The target was a heavy-metal-associated domain-containing protein from Bacteroidota.

Target sequence: MVKVFKTDVAYTEKAKHIVHHLLQKYPYLCINFDLEDEDKIMRIEGTFFKAADIIHCLKEQGHCCVDLPIDLE

Starting minibinder sequence: SAERRIRELAEKMAEKLGGENVEKILNFARRAYVLLKQKMRLLMEGLTLSEEFRRISREMNRLMEEVAEETSLVREHFEEIFAVLKEIIEEEAQ

Backbone model:
């Protein structure tokens, strides 16, 4: 299962921190950022997670995160 | 020792599941421990965008899907298992 999120995470160092934080709760997920994209895309691949929980985790770290239901192209 | 704690974890899980096959859970926990340790090392080195990190993450997911098909483990059990494994690894690193 793949879920894609638009974020406001602007820099590689913040992206690394977010990945570290998420993997403390979900150590089995594959998490990738595309910071070159204007939407600062975070892509999560795996099972046993909910988009709402991911959004909550980023909010706890001070970042906006929205589920992108259309992951195309 | 890590092995003793991993065995205790697997036995606790099997008991929670009403006598599930402890050996399947134990085998999963041992393999997950090795992968998690490698993944946490890469995290500490800042290599989270590396192909190795992605490969380890996909392998962990495959192991979880495999054991979930063979046992009654669900998300909350995996969360507990990984929390204990992470604690073991962190204690070893101190």
């Amino acid at each position: 299962m793949v879920k894609v999120f638009k974020t406001d995470v602007a820099y590689t160092e913040k992206a690394k921190h977010i990945v570290h934080h998420l993997l403390q709760k979900y150590p089995y997920l594959c998490i990738n950022f595309d910071l070159e994209d204007e939407d600062k895309i975070m892509r999560i691949e795996g099972t046993f997670f909910k988009a709402a929980d991911i959004i909550h985790c980023l909010k706890e770290q001070g970042h906006c995160c929205v589920d992108l239901p259309i992951d195309l192209e | 020792s890590a092995e003793r704690r991993i065995r205790e974890l697997a036995e606790k899980m099997a008991e929670k599941l009403g006598g599930e096959n402890v050996e399947k859970i134990l085998n999963f926990a041992r393999r997950a421990y090795v992968l998690l340790k490698q993944k946490m090392r890469l995290l500490m080195e800042g290599l989270t965008l590396s192909e190795e990190f992605r490969r380890i993450s996909r392998e962990m997911n495959r192991l979880m899907e495999e054991v979930a098909e063979e046992t009654s483990l669900v998300r909350e059990h995996f969360e507990e298992i990984f929390a204990v494994l992470k604690e073991i690894i962190e204690e070893e690193a101190q």

All structures and binding outcomes here were predicted by computation, and none was measured in an experiment.

The first variant combined N61S and F78M and ranked about level with the starting design, which remained the baseline, the best design so far. In the binder's helix 3, Asn61 had rested on target Gly46 and hydrogen-bonded to Thr47, whereas the shorter serine bonded to the backbone of target Tyr28. In helix 4, Met78 took over the contact of Phe78 with target Phe48. These replacements may have roughly offset the losses.

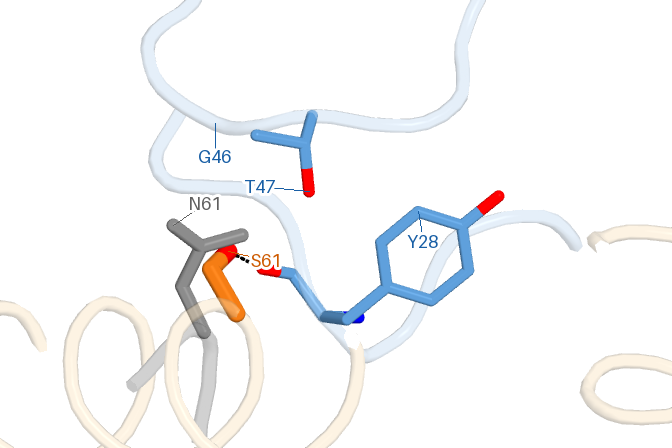
N61S beside target Tyr28, Gly46 and Thr47, with the old side chain in gray, the new one in orange and target residues in blue. In every panel, a dashed line is a polar contact in that particular model; the discussion ignores those that don't recur across predictions.

G46S with R54L also left the ranking essentially unchanged and was not kept. Binder Gly46, in a loop, had only grazed target Lys16, while serine packed against it and formed a backbone hydrogen bond. Leu54 lay against target Asn32, where the arginine had touched Cys30. The rearranged contacts brought no net predicted benefit.

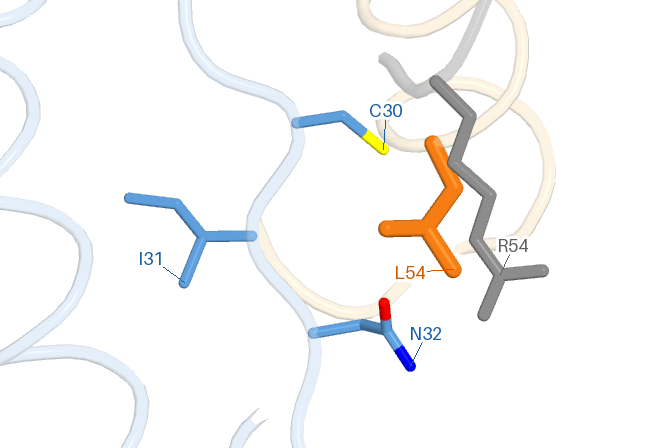
R54L with target Cys30, Ile31 and Asn32.

The loop edits G46Q and T48K together ranked worse. Binder Thr48 had packed against target Val19, and a long, charged lysine may suit that nonpolar neighbor poorly. The variant could not be placed reliably on the target, however, so neither edit could be singled out.

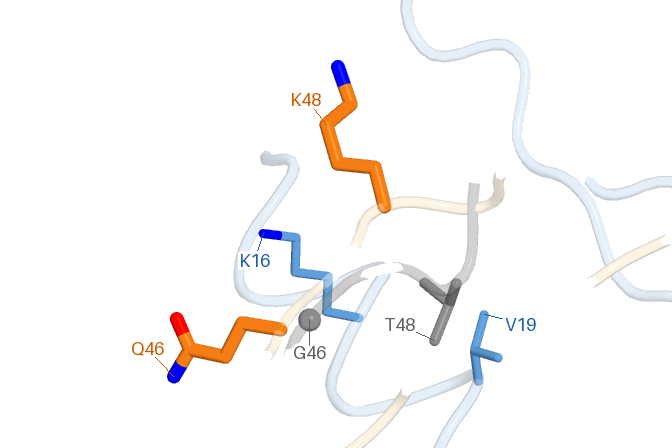
G46Q and T48K overlaid on the baseline pose, near target Lys16 and Val19.

A variant carrying F53R and F82N ranked worse than the baseline. Binder Phe53 had covered target Leu23, and binder Phe82 had lain against target Pro27 and Tyr28. No dependable pose emerged, but replacing aromatic rings with polar side chains plausibly stripped away hydrophobic packing.

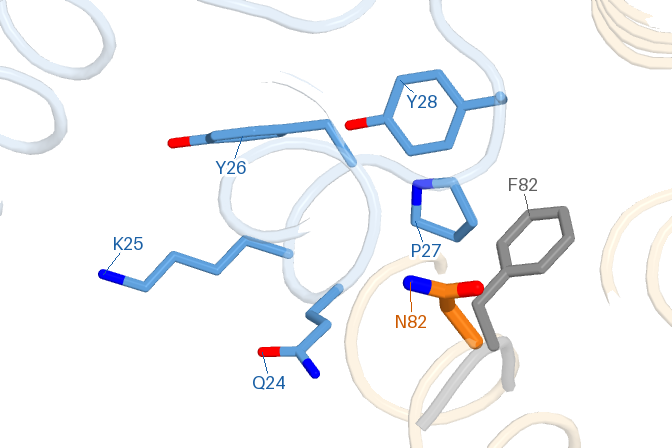
F82N superimposed on the baseline pose, with target residues Gln24 through Tyr28.

Pairing N61S with F82R ranked worse too, and left the binding geometry uncertain. Since N61S had been tolerated in the first variant, suspicion fell on binder Arg82. Its charged tip would be a poor substitute for a phenyl ring against the rings of target Pro27 and Tyr28.

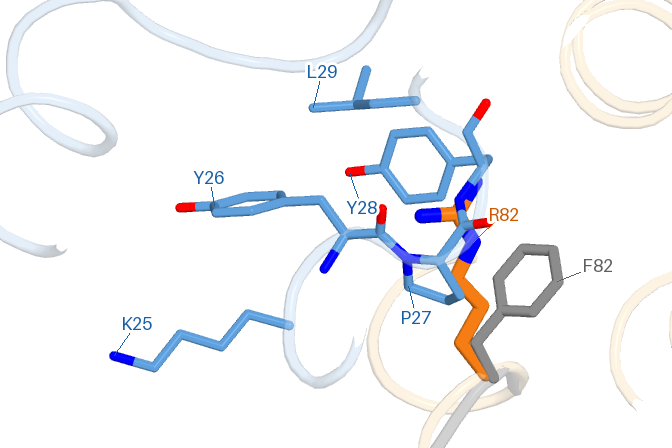
F82R laid onto the baseline pose, with target residues Lys25 through Leu29.

S57Y and E79A produced a variant that ranked worse. The small binder Ser57 had sat against target Cys30, while binder Glu79 had made no lasting contact. Crowding by the bulky tyrosine seemed the likelier cause, although there was no trustworthy pose to confirm it.

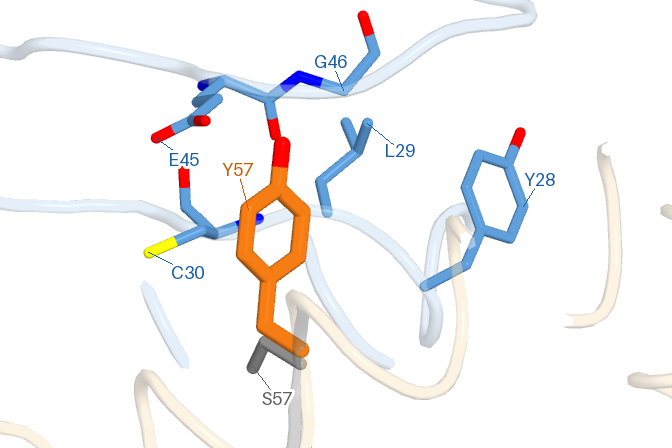
S57Y overlaid on the baseline pose, among target Tyr28, Leu29, Cys30, Glu45 and Gly46.

With L49Q and R75E, the design ranked better, and both edits entered the baseline. Binder Arg75 had packed against target Phe48 but held its positive charge close to target Lys50. Glutamate preserved the Phe48 contact and also reached Phe49 and Lys50, though it approached the negative target Asp53. In the binder loop, Gln49 brushed target Ile31 and Asn32, where leucine had found no steady partner. Relief of the repulsion with Lys50 was a reasonable explanation, but the edits were not tested separately.

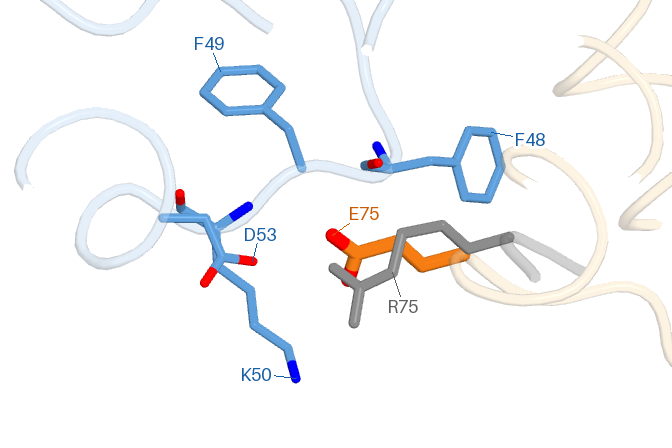
R75E with target Phe48, Phe49, Lys50 and Asp53.

F78M alone ranked worse than this new baseline. Methionine still touched target Phe48, but contacts elsewhere lapsed, including that of binder Glu75 with target Lys50 and the hydrogen bond from binder Lys86 to target Gln24. A flexible chain may brace helix 4 less well than a ring. The same edit had been neutral alongside N61S in the starting design, so its cost apparently depended on context.

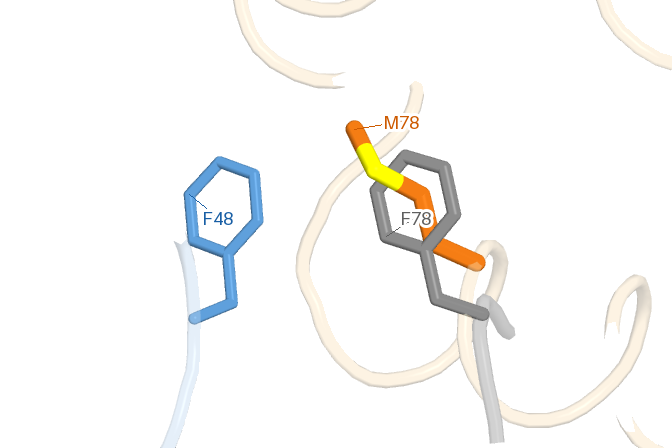
F78M next to target Phe48.

The combination of S57L and A68V ranked far worse. In the baseline, binder Ser57 met target Cys30 and binder Ala68 met target Phe48. Both edits added bulk to helix 3, and the complex could no longer be modelled with confidence. Together with the S57Y variant, this suggested that position 57 had little spare room.

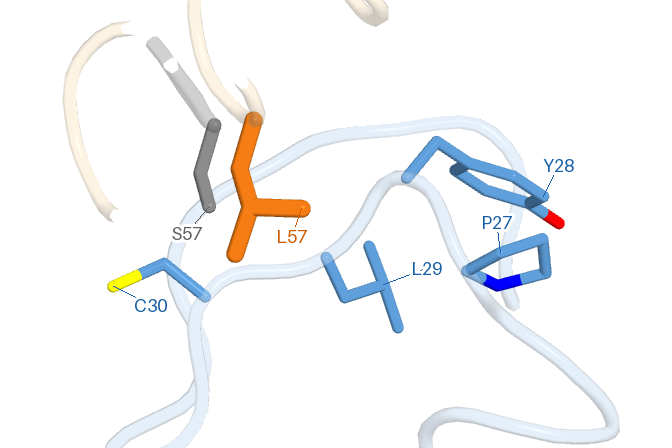
S57L beside target Pro27, Tyr28, Leu29 and Cys30.

On its own, F78I ranked far worse and gave no reliable bound arrangement. Isoleucine is hydrophobic, but it branches near the backbone and lacks the reach and flat face that binder Phe78 had offered target Phe48. Shape therefore seemed to matter here beyond simple greasiness, consistent with the milder penalty for the longer methionine.

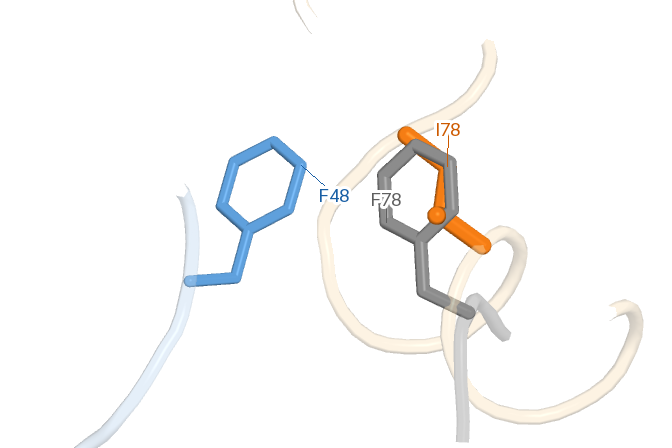
F78I with target Phe48.

The single edit M64F likewise ranked far worse. Binder Met64 had packed against both Tyr28 and Phe48 of the target. The variant's placement was unresolved, but a bendable methionine probably fitted between these aromatic residues in a way that a rigid ring could not.

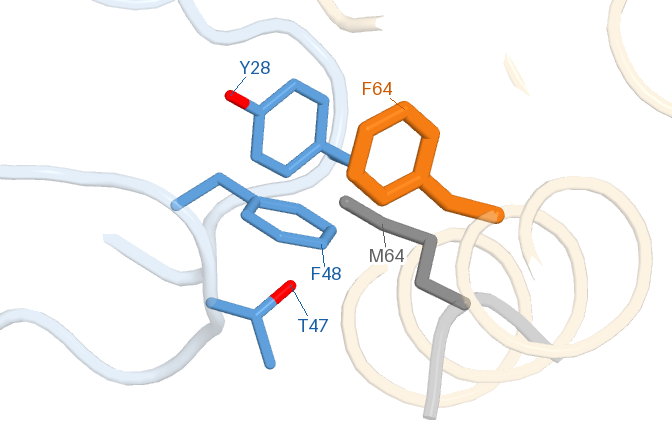
M64F among target Tyr28, Thr47 and Phe48.

R54N plus A68I ranked about the same, so the baseline stood. Binder Asn54 retained the contact with target Cys30 and added a hydrogen bond to Asn32, while binder Ile68 touched target Phe48 as alanine had. Contacts elsewhere were both gained and lost. That position 68 accepted isoleucine pointed to S57L, more than A68V, as the trouble in that earlier pair.

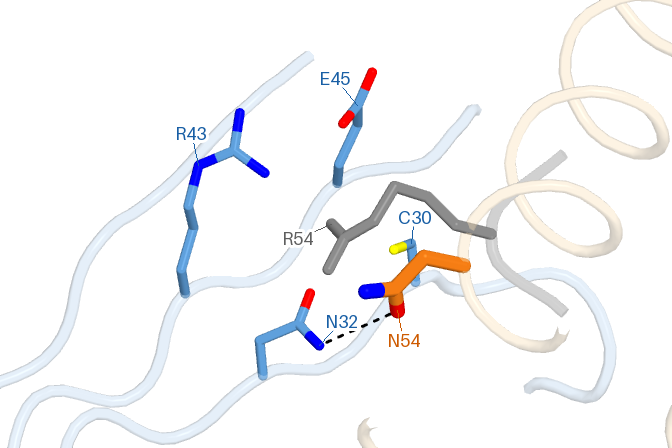
R54N with target Cys30, Asn32, Arg43 and Glu45.

Introducing A68W and K86Y made the design rank worse. Binder Trp68 still met target Phe48, and binder Tyr86 still met target Gln24, but without the hydrogen bond that lysine had made. Binder Arg54 and Arg58 also lost their packing against target Cys30 and Glu45, respectively. The large tryptophan may have nudged helix 3, though either edit could have been responsible.

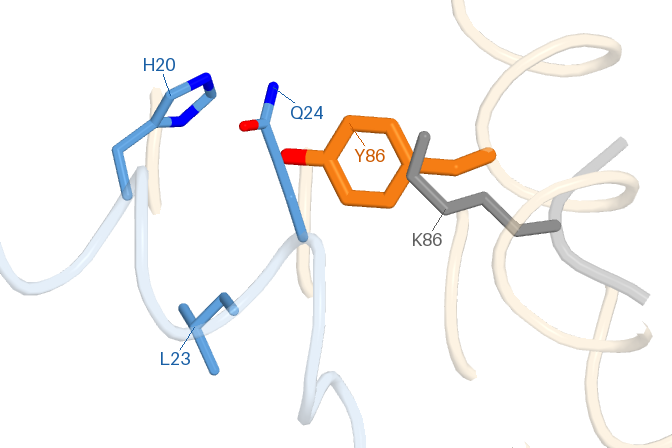
K86Y near target His20, Leu23 and Gln24.

F82V ranked far worse, with no convincing pose. This variant isolated a position previously changed only in pairs. Valine is nonpolar but probably too short to span target Pro27 and Tyr28 as binder Phe82 had. With the asparagine and arginine variants, it argued for a large hydrophobic ring at this site.

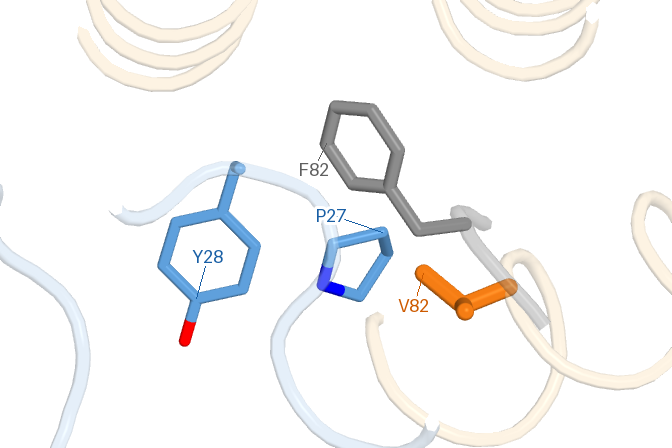
F82V beside target Pro27 and Tyr28.

E79L together with K86R ranked far better and became the baseline. Binder Glu79 had sat near the like charge of target Asp53. Leucine removed that charge and packed against target Lys25, Tyr26 and Tyr28, whose side chains all offer nonpolar surface. Binder Arg86 only skimmed target Gln24, giving up the lysine's hydrogen bond. The contacts thus suggested Leu79 as the source of the gain, although no variant isolated it.

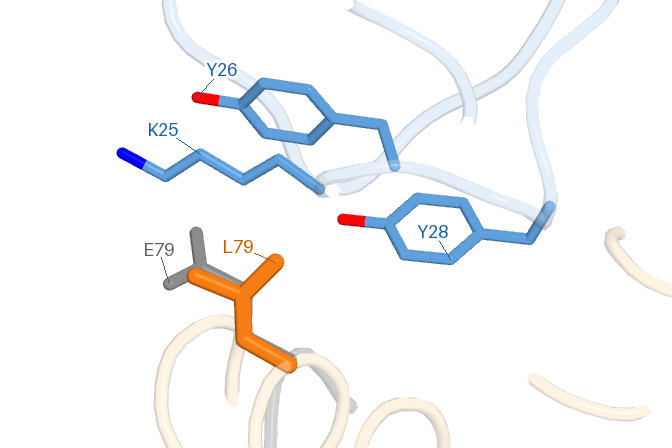
E79L with target Lys25, Tyr26 and Tyr28.

L43E ranked better again and was carried forward. In the binder's helix 2, Leu43 had packed against target His20 and Leu23. Glutamate maintained that packing and added a hydrogen bond to His20, while binder Gln49 gained one to the backbone of target Ile31. Glutamate likely suited this mixed surface because it offers both a short hydrocarbon stretch and a polar tip.

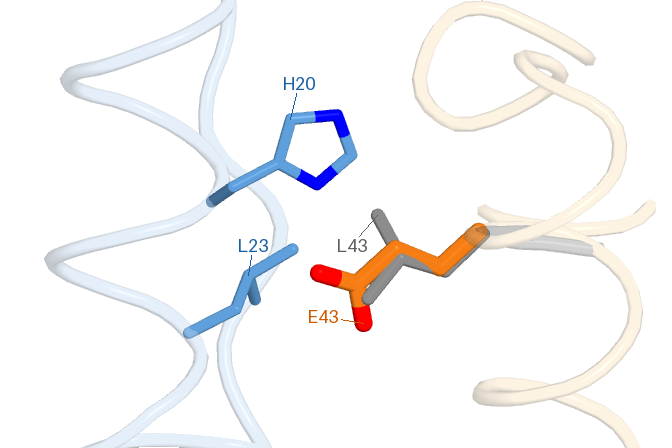
L43E next to target His20 and Leu23.

Against that baseline, M60W ranked far worse. Binder Met60 had rested on target Tyr28, and the tryptophan variant had no well-defined position on the target. As with M64F, a rigid aromatic group may have overfilled a space that methionine could adapt to.

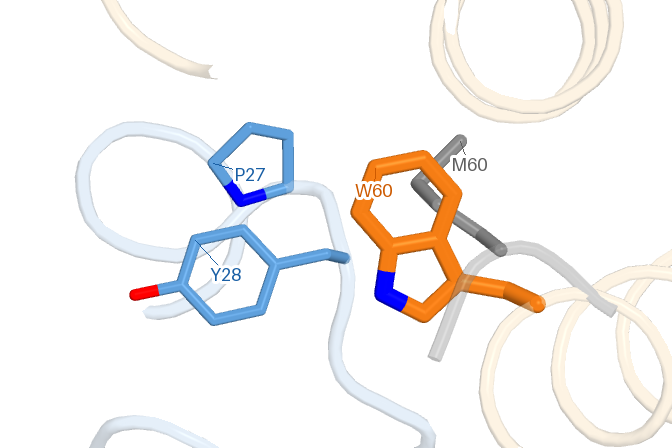
M60W near target Pro27 and Tyr28.

The best design overall carried L43E, L49Q, R75E, E79L and K86R. It ranked far better than the start, and its interface was predicted with confidence.

Final sequence: SAERRIRELAEKMAEKLGGENVEKILNFARRAYVLLKQKMRLEMEGLTQSEEFRRISREMNRLMEEVAEETSLVEEHFLEIFAVLREIIEEEAQ

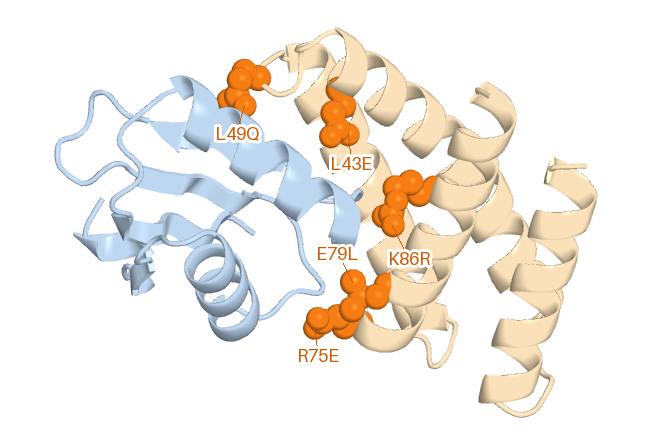
The whole final complex, with the target in pale blue, the binder in pale orange and the side chains that differ from the start as orange spheres.

The predictions favored a closely fitted hydrophobic face over target Pro27, Tyr28 and Phe48. On the binder, that meant phenylalanines at 78 and 82, flexible methionines at 60 and 64, and probably leucine at 79, with a small residue at 57 opposite target Cys30. Binder Phe53 extended this face to target Leu23, while positions 54 and 68 tolerated some variation.

Around that core, the predictions favored complementary polar groups: binder Glu43 hydrogen-bonded to target His20, and binder Glu75 formed a salt bridge with target Lys50 in the final model. Binder Lys39, Gln49 and Asn61 bonded to the target's backbone. The changes to avoid, judging by the rankings, were aromatic bulk at 60 or 64, shorter or polar replacements for the interface phenylalanines, and probably large side chains at 57 or a positive charge facing target Lys50.